Antibody Fv design against an IraD/Gp25-like domain-containing protein

How does an antibody grip a surface where much of the chemistry on offer is small side chains and backbone? This site, on an IraD/Gp25-like domain-containing protein from Comamonadaceae, centres on an alanine-rich strand with a phenylalanine in it, flanked by loops and charged residues. A binder has to fit the nonpolar parts closely while satisfying the polar groups it covers. Every structure here is modelled, and every gain, loss or preservation of binding is judged by computation, not measured.

Target sequence: MMNVKTGRRLDYSAHISQSITDILTTPIGSRLMRRGYGSFIPQLIDQPMTDANILRLQAATAQAIMKHEPRTRLTRAALAFDASGRAVMQIERKDRGQASTRRQNISIQPGAGT

Starting Fv: VH: QVQLQQSDAELVKPGASVKISCKASGYTFTKDYMHWAKQKPEQGLEWIGYIDPKNGYAKYNEKFKGKATLTADKSSSTAYMQLNSLTSEDSAVYFCKRLDPGHWGQGTTLTVSS VL: DIQMTQSPASLSVSVGETVTITCRASENIFDFLAWYQQKQGKSPQLLVYAADELMDGVPSRFSGSGSGTQYSLKINSLQSEDFGSYYCQHYRNFRFTFGGGTRLEIK

Predicted starting complex, target first:
């Protein structure tokens, strides 16, 4: 009984994480059946990483999640490098029906060395 | 294997300029940022700035604006740091580096003396 | 311009002891913190990134912890090869600041 609820909670949270990754890494207009779906992240990450562009990336993250993933609320976003030197968006979110916040790291830049 | 090979030690006079090179191999040069750091004898590390070789955008620690100029040559996979108006305070070991696991150049010793 | 305050500046300990080095940021750095080890005459080497993620090949006696503005590097059961200098560094918002460093000397 409780394992079913625990299993659903993990499936629910995992689906939200997968959705957020897909939203942030999908260029707006790239889905023929969903032309408004995605974010400006793919466009912005290719531009010079000025302080203004960092703020734009954080705003684009918040806007895209708010528009396309209603099961969660974004509480924080921060941009940095990962250990490989690639851009990462770290978010904190509160999923509908969950008591605690959850952290997620999203790689927003293609792999170095490919 | 990633390698960052820096140019040889330099002995220069006050008021001159110097250009330190960092040749990268073992990865796609334009897909990762190149960072520079300064270490004076018996002192800690200071971050100078980074360059994005893809577009040439450089970001500097405020302390080094006007002192350091970062450039990159995509065709030779080489990053450069020019230091201007040298004084004895610029005598240090200078490193190029990536965040990707522990990849630092070997260091270039700069000695500024009259 | 986030300040990083690292302590202690130096520490003299025996092999087998446990040490803790701390680093305080002047504002929240969201776990975007790295720890480096530098042996005399060598380039620094990355030990920990993202506050608590050990790099491949780093012994498990090293561990990073902390959040917000307070971070620590712990070395359990110190070995003779662990002496040297240790630095924290934040990398939030594509900016970088090193802590002042900790020189670890083995008695």
């Amino acid at each position: 009984m409780m394992n079913v609820k625990t299993g659903r909670r993990l499936d629910y949270s995992a689906h939200i994480s997968q959705s957020i990754t897909d939203i942030l890494t999908t260029p707006i207009g790239s889905r023929l059946m969903r032309r408004g779906y995605g974010s400006f992240i793919p466009q912005l990450i290719d531009q010079p990483m000025t302080d203004a562009n960092i703020l734009r990336l954080q705003a684009a993250t918040a806007q895209a999640i708010m528009k396309h993933e209603p099961r969660t609320r974004l509480t924080r976003a921060a941009l940095a490098f990962d250990a490989s030197g690639r851009a990462v968006m770290q978010i904190e979110r509160k999923d509908r029906g969950q008591a605690s916040t959850r952290r997620q790291n999203i790689s927003i830049q293609p792999g170095a060395g490919t | 294997q990633v390698q960052l090979q820096q140019s040889d030690a330099e002995l220069v006079k006050p008021g001159a300029s110097v250009k330190i090179s960092c040749k990268a191999s073992g990865y796609t040069f334009t897909k990762d940022y190149m960072h520079w750091a300064k270490q004076k004898p018996e002192q800690g590390l200071e971050w100078i700035g980074y360059i994005d070789p893809k577009n040439g955008y450089a970001k500097y620690n405020e302390k080094f604006k006007g002192k350091a100029t970062l450039t990159a040559d995509k065709s030779s996979s080489t990053a450069y740091m020019q230091l201007n108006s040298l004084t004895s305070e610029d005598s240090a070991v200078y490193f190029c580096k990536r965040l990707d696991p522990g990849h630092w150049g070997q260091g270039t010793t700069l000695t500024v003396s009259s | 311009d986030i300040q990083m305050t690292q302590s202690p500046a130096s520490l003299s300990v025996s092999v087998g002891e446990t040490v803790t080095i701390t680093c305080r940021a002047s504002e929240n750095i969201f776990d975007f913190l790295a720890w480096y080890q530098q042996k005399q005459g060598k380039s620094p080497q990355l030990l920990v990134y993202a506050a608590d993620e050990l790099m491949d090949g780093v012994p498990s006696r090293f561990s990073g912890s902390g959040s917000g503005t307070q971070y620590s590097l712990k070395i359990n059961s110190l070995q003779s090869e662990d002496f040297g200098s240790y630095y924290c560094q934040h990398y939030r918002n594509f900016r970088f600041t090193f802590g002042g460093g900790t020189r670890l000397e083995i008695k």

H: and L: mark the binder's heavy and light chains, and unprefixed residues belong to the target. Numbering is sequential along each chain, not an antibody scheme. Each mutant is made from, and compared with, the best design so far, called the incumbent.

At the start, H:Y33, H:L99 and aromatic residues of CDR-L3 surround F81. Salt bridges join H:K54 to D46, H:K59 and L:R95 to D51, and L:D31 to R103.

H:Y33→W/H:L99→R is predicted to strengthen binding. In CDR-H1, the tyrosine touches only F81, while the larger tryptophan also reaches M49. In CDR-H3, the leucine rests against F81 and G85. Arginine keeps the F81 contact and adds hydrogen bonds to Q109 and the G85 backbone, as its greasy stem and polar tip allow. Nearby, H:R98 gains a hydrogen bond to the G113 backbone. Either substitution could account for the gain, and both carry forward in the new incumbent.

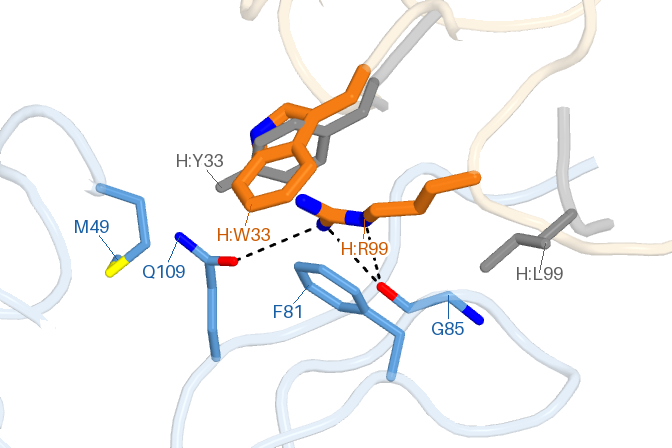
H:Y33→W/H:L99→R near M49, F81, G85 and Q109, with the old binder laid onto the new pose, old side chains gray, new ones orange and target residues blue. In every panel, a dashed line is a polar contact in that particular model; the text counts only contacts that most of the models share.

Were the binder to take on H:Y27→L/L:N93→Y, the predicted result would be a large loss of binding. The model cannot place this mutant reliably. H:Y27 only grazes A112 and G113, but L:N93 in CDR-L3 lies against I54 and hydrogen-bonds to the L79 backbone. A bulky ring may disrupt that close approach to the strand, though the heavy-chain change could also contribute. Neither is kept.

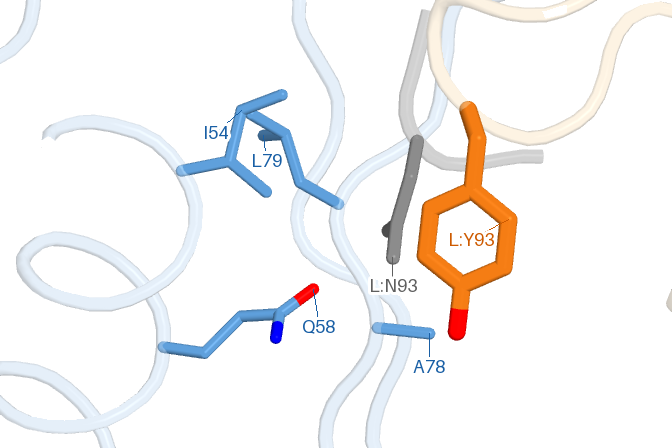
L:N93→Y with target residues I54, Q58, A78 and L79.

L:Y49→I/L:Y91→W is likely neutral for binding, relative to the incumbent. At framework position L:49, isoleucine touches A83 just as tyrosine does, so that contact seems not to need a ring. L:W91 keeps the tyrosine's contact with A80, extends to F81 and hydrogen-bonds to its backbone. Meanwhile H:R98 loses its bond to G113, which may offset these additions. The incumbent stays.

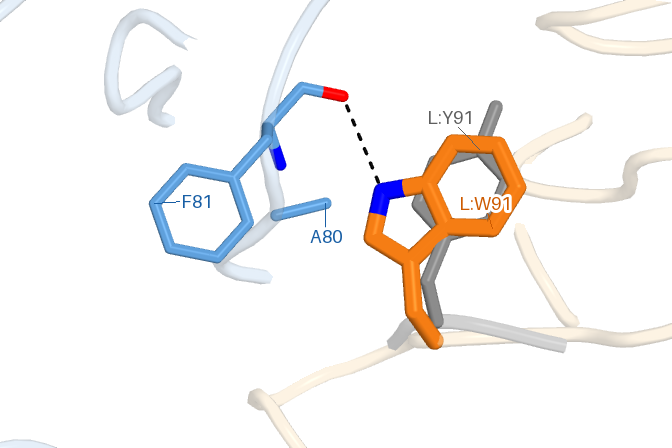
L:Y91→W with target residues A80 and F81.

L:F94→L is expected to lower affinity sharply. The phenylalanine in CDR-L3 fills a hydrophobic patch formed by M49, I54, L79, A80 and F81, and with leucine no dependable complex emerges. Greasiness alone is evidently not enough here, and the branched side chain may have the wrong shape. It is dropped.

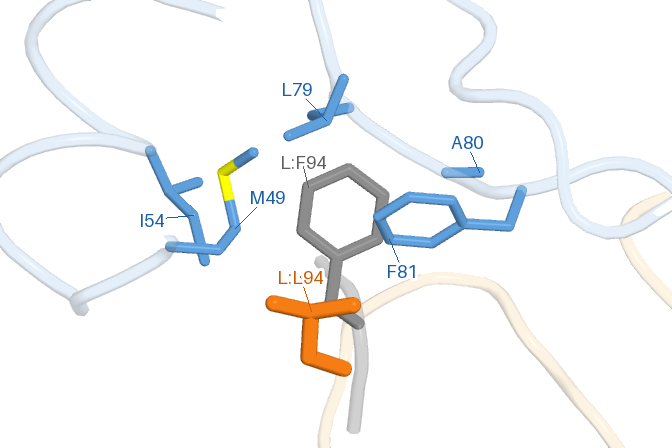
L:F94→L with target residues M49, I54, L79, A80 and F81.

In the screen, H:P101→L/L:F94→P is predicted to improve binding. H:L101 retains the proline's contact with A83 and adds a backbone-to-backbone hydrogen bond to it. Unlike proline, leucine has an amide hydrogen to donate and lets the loop flex. L:P94 keeps only F81 from the phenylalanine's broad patch, while elsewhere H:D100 settles against S84 and L:F30 against R103. The contacts do not explain why proline is accepted where leucine is not. Its ring may hold CDR-L3 in a useful shape, or the heavy-chain substitution may be compensating. The pair carries forward as the new incumbent.

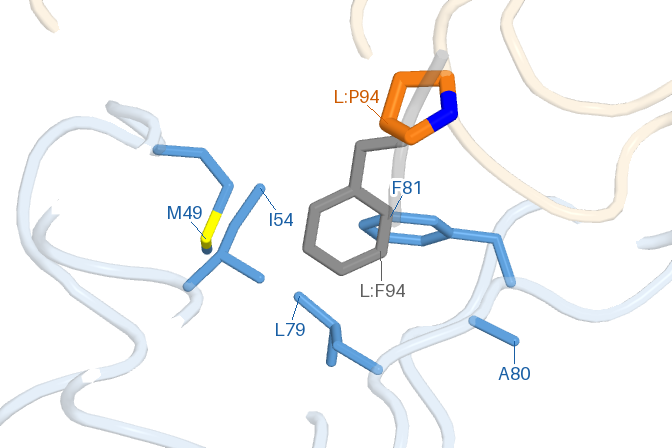
L:F94→P with target residues M49, I54, L79, A80 and F81.

With L:R92→K, the modelled result is essentially no change in binding. This CDR-L3 arginine sits close to R76, an apparently unfavorable meeting of positive charges. Lysine keeps the charge and merely brushes L79 and A80. The two long, basic side chains look interchangeable, and the incumbent retains arginine.

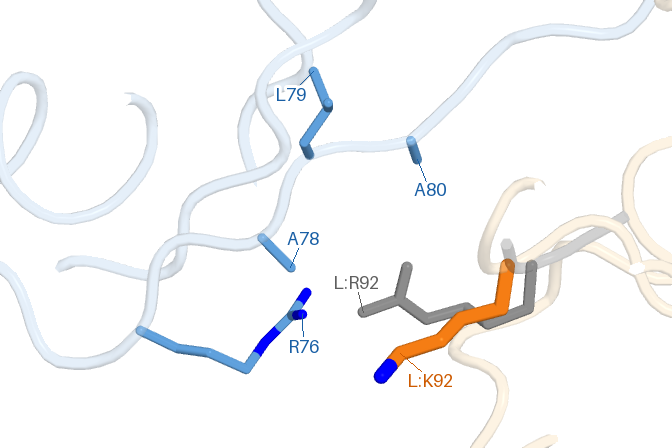
L:R92→K with target residues R76, A78, L79 and A80.

H:Y50→D/H:L101→I is likely very detrimental to binding. The mutant has no well-defined position on the target. In the starting model, H:Y50 of CDR-H2 hydrogen-bonds to the M49 backbone. Aspartate is much shorter and brings negative charge toward a region bearing D46 and D51. Isoleucine branches next to the backbone and could disturb the bond between H:101 and A83. Either could be responsible, and both are discarded.

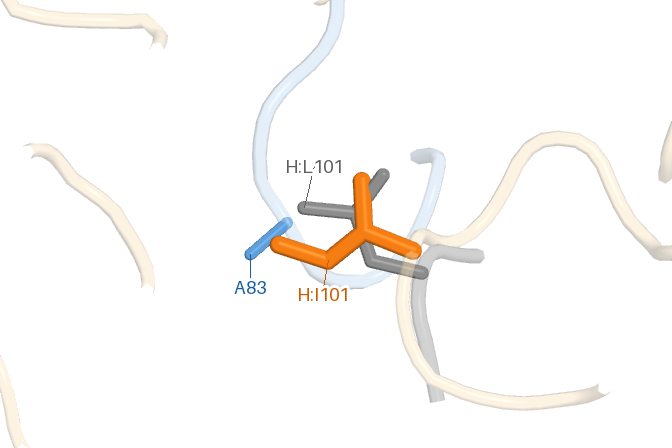
H:L101→I beside A83, with the mutant laid onto the incumbent's pose.

H:K54→R/L:R92→Q is expected to reduce affinity greatly. Again the docking is uncertain. H:K54 in CDR-H2 forms the salt bridge with D46, which arginine could in principle preserve, though with a bulkier tip. Glutamine removes the positive charge beside R76, which on paper should relieve repulsion. The old contacts therefore offer no clear explanation, and the incumbent stands.

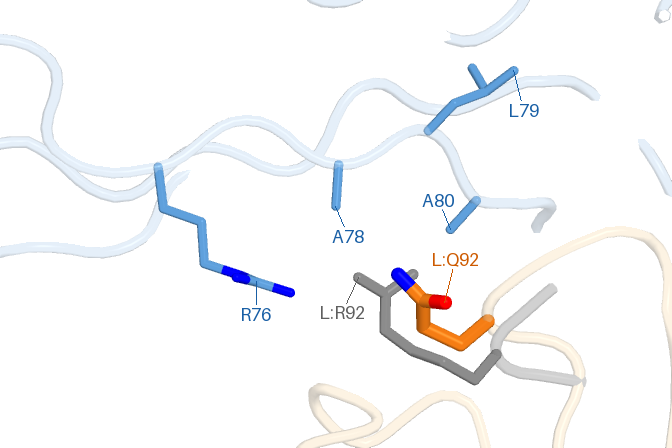
L:R92→Q with target residues R76, A78, L79 and A80.

H:K31→H/L:Y49→W is predicted to weaken binding severely. H:K31 in CDR-H1 has no persistent contact in this incumbent, whereas L:Y49 leans on A83. No trustworthy arrangement is found for the mutant. Since the pair containing L:I49 is tolerated, tryptophan may simply be too large beside A83, but the histidine cannot be excluded. Neither is retained.

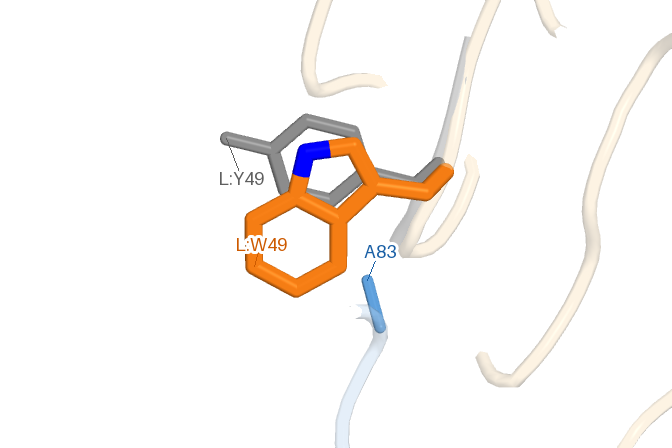
L:Y49→W beside A83, with the mutant laid onto the incumbent's pose.

Were the binder to adopt L:R92→N, the computed result would be a major loss of binding. Asparagine removes the like charge near R76, yet the model no longer settles on a binding mode. Alongside the tolerated lysine and the poor showing of the glutamine-containing pair, this suggests that L:92 needs a long, positively charged side chain. The contacts do not reveal why, and a role in shaping the loop is one possibility. Arginine stays.

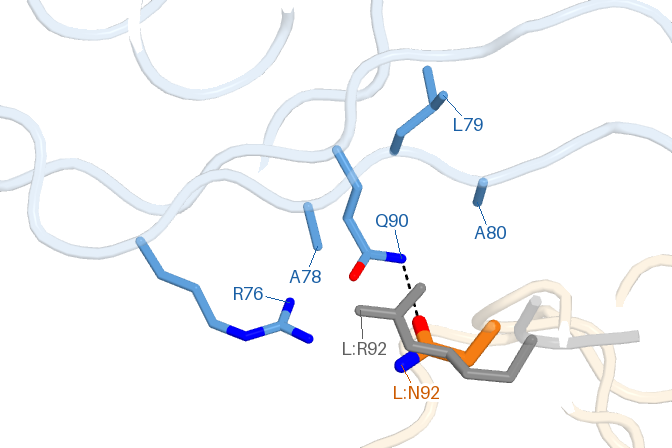
L:R92→N with target residues R76, A78, L79, A80 and Q90.

L:Y91→P/L:P94→A is likely detrimental to binding, relative to the incumbent. L:Y91 lies against D82, and its proline replacement meets F81 instead. Alanine at L:94 gives up proline's firm contact with F81 and only skims M49, I54 and F81. CDR-L1 also rearranges, with L:F30 leaving R76 for I91 and E92, and L:F32 leaving Q90 for F81. Relocating the proline plausibly reshapes CDR-L3 and unsettles its neighbours, although the two effects cannot be separated. The incumbent is unchanged.

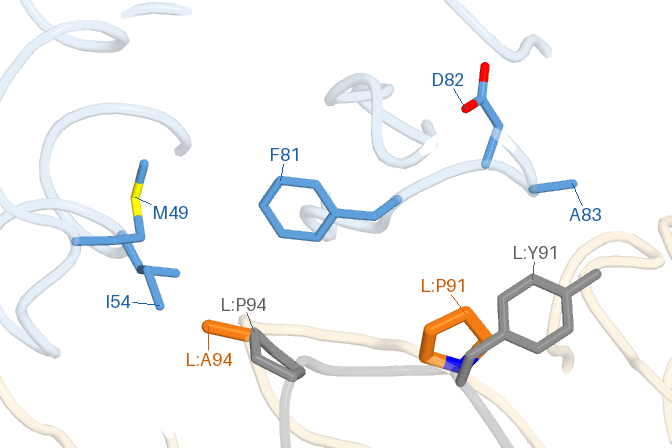
L:Y91→P/L:P94→A with target residues M49, I54, F81, D82 and A83.

H:R99→H/L:Y49→R is expected to lower affinity substantially. The model offers no credible complex. H:R99 runs along F81 and G85 and hydrogen-bonds to the G85 backbone, a span that the shorter, stiffer histidine may not reproduce. Arginine at L:49 puts a charge where tyrosine and isoleucine each offer A83 a nonpolar surface. Both are plausible liabilities, and neither is kept.

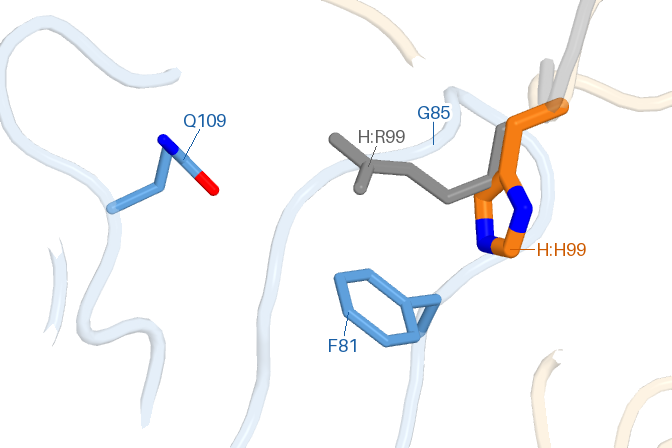
H:R99→H near F81, G85 and Q109, with the mutant laid onto the incumbent's pose.

The screen predicts much weaker binding for H:Y57→R/L:F32→L. This mutant also fails to dock convincingly. H:Y57 in CDR-H2 covers P48, M49 and T50, while L:F32 in CDR-L1 covers A80 and Q90. Flat rings suit such shallow surfaces, and the pair removes one on each side of the interface. Which matters more is unresolved, and both rings stay.

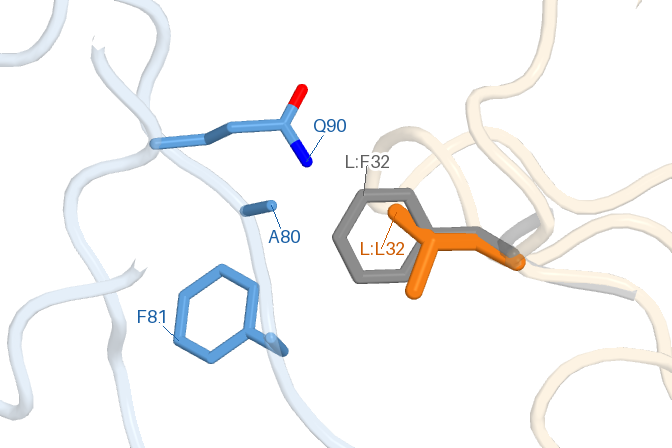
L:F32→L near A80, F81 and Q90, with the mutant laid onto the incumbent's pose.

Were the binder to take on H:G102→Y, the predicted result would be an improvement in binding. The glycine in CDR-H3 makes no lasting contact. Tyrosine hydrogen-bonds to S84 and rests against T114, and its ring and hydroxyl suit these small polar residues. H:Y27 and H:D32 also come into contact with A112, suggesting that the end of the target chain is held more snugly. This lone substitution earns the credit and gives the new incumbent.

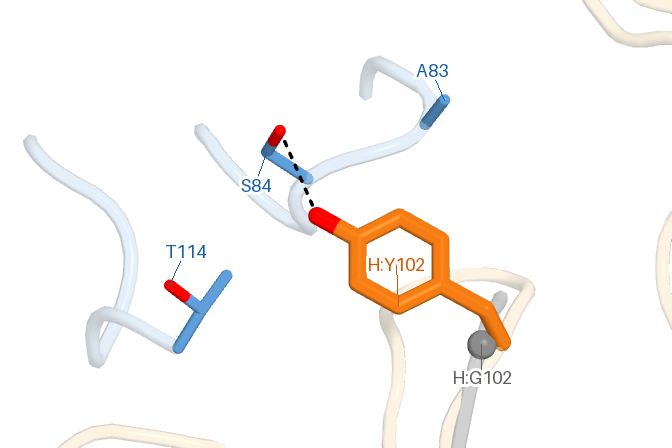
H:G102→Y with target residues A83, S84 and T114.

H:K31→D/H:D32→Y is likely to harm binding, relative to that incumbent. Both original CDR-H1 residues touch A112. H:D31 makes no consistent contact, and H:Y32 only grazes S84, G85 and A112. H:V2 loses T114, H:Y27 loses A112, and the salt bridge from H:K54 to D46 disappears. The hold on the target's tail seems to loosen, and the pair is set aside.

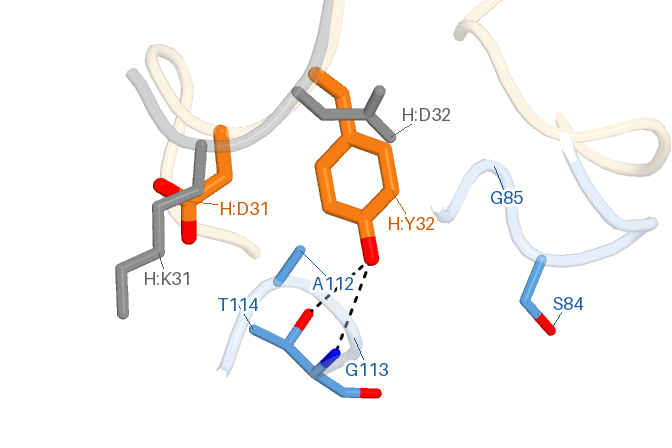
H:K31→D/H:D32→Y with target residues S84, G85, A112, G113 and T114.

H:D32→Y alone is expected to lower affinity. The tyrosine touches A112, as aspartate does, and L:F30 gains Q90. However, H:V2 again loses T114, and both H:Y27 and H:K31 lose A112. The ring probably crowds the tail away from its other partners, which could explain the preceding result without any contribution from H:K31→D. Aspartate stays.

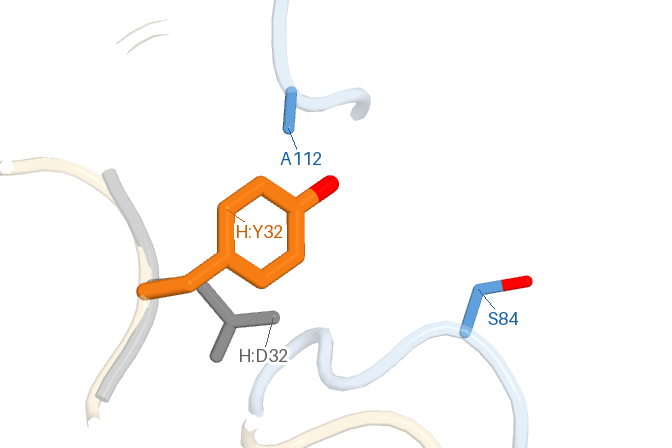
H:D32→Y with target residues S84 and A112.

The best design overall is H:Y33→W/H:L99→R/H:P101→L/H:G102→Y/L:F94→P. It is predicted to bind far better than the starting Fv, and its interface is modelled with confidence.

Final Fv: VH: QVQLQQSDAELVKPGASVKISCKASGYTFTKDWMHWAKQKPEQGLEWIGYIDPKNGYAKYNEKFKGKATLTADKSSSTAYMQLNSLTSEDSAVYFCKRRDLYHWGQGTTLTVSS VL: DIQMTQSPASLSVSVGETVTITCRASENIFDFLAWYQQKQGKSPQLLVYAADELMDGVPSRFSGSGSGTQYSLKINSLQSEDFGSYYCQHYRNPRFTFGGGTRLEIK

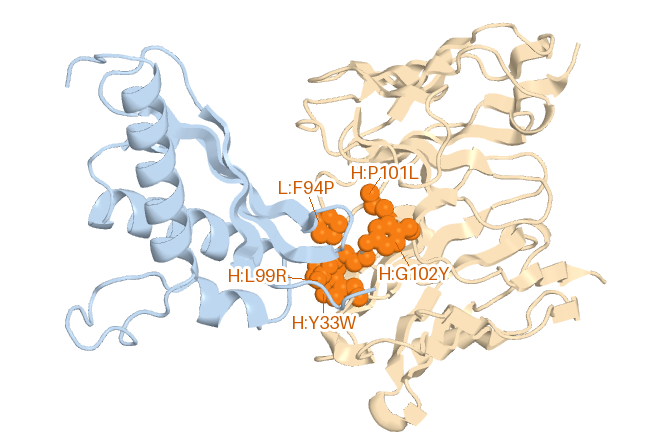
The whole final complex, with the target pale blue, the binder pale orange and side chains that differ from the start as orange spheres.

The predictions favor a binder that encloses F81 with a large aromatic at H:33, a long side chain with a hydrogen-bonding tip at H:99, and proline at L:94. They favor leucine at H:101, whose backbone pairs with A83, and tyrosine at H:102 to link S84 with T114. Of these, only H:Y102 is credited on its own. Around this core, the favored designs keep rings at H:57 and L:32, tyrosine at H:50, asparagine at L:93 and a nonpolar contact at L:49. They also keep the charges of H:K54, H:K59 and L:D31 opposite D46, D51 and R103, and arginine or lysine at L:92 despite the nearby R76.

The clearest things to avoid are asparagine at L:92, tyrosine at H:32, and leucine in place of the original L:F94. Tryptophan or arginine at L:49, histidine at H:99 and aspartate at H:50 are also suspect, though each is seen only alongside another substitution.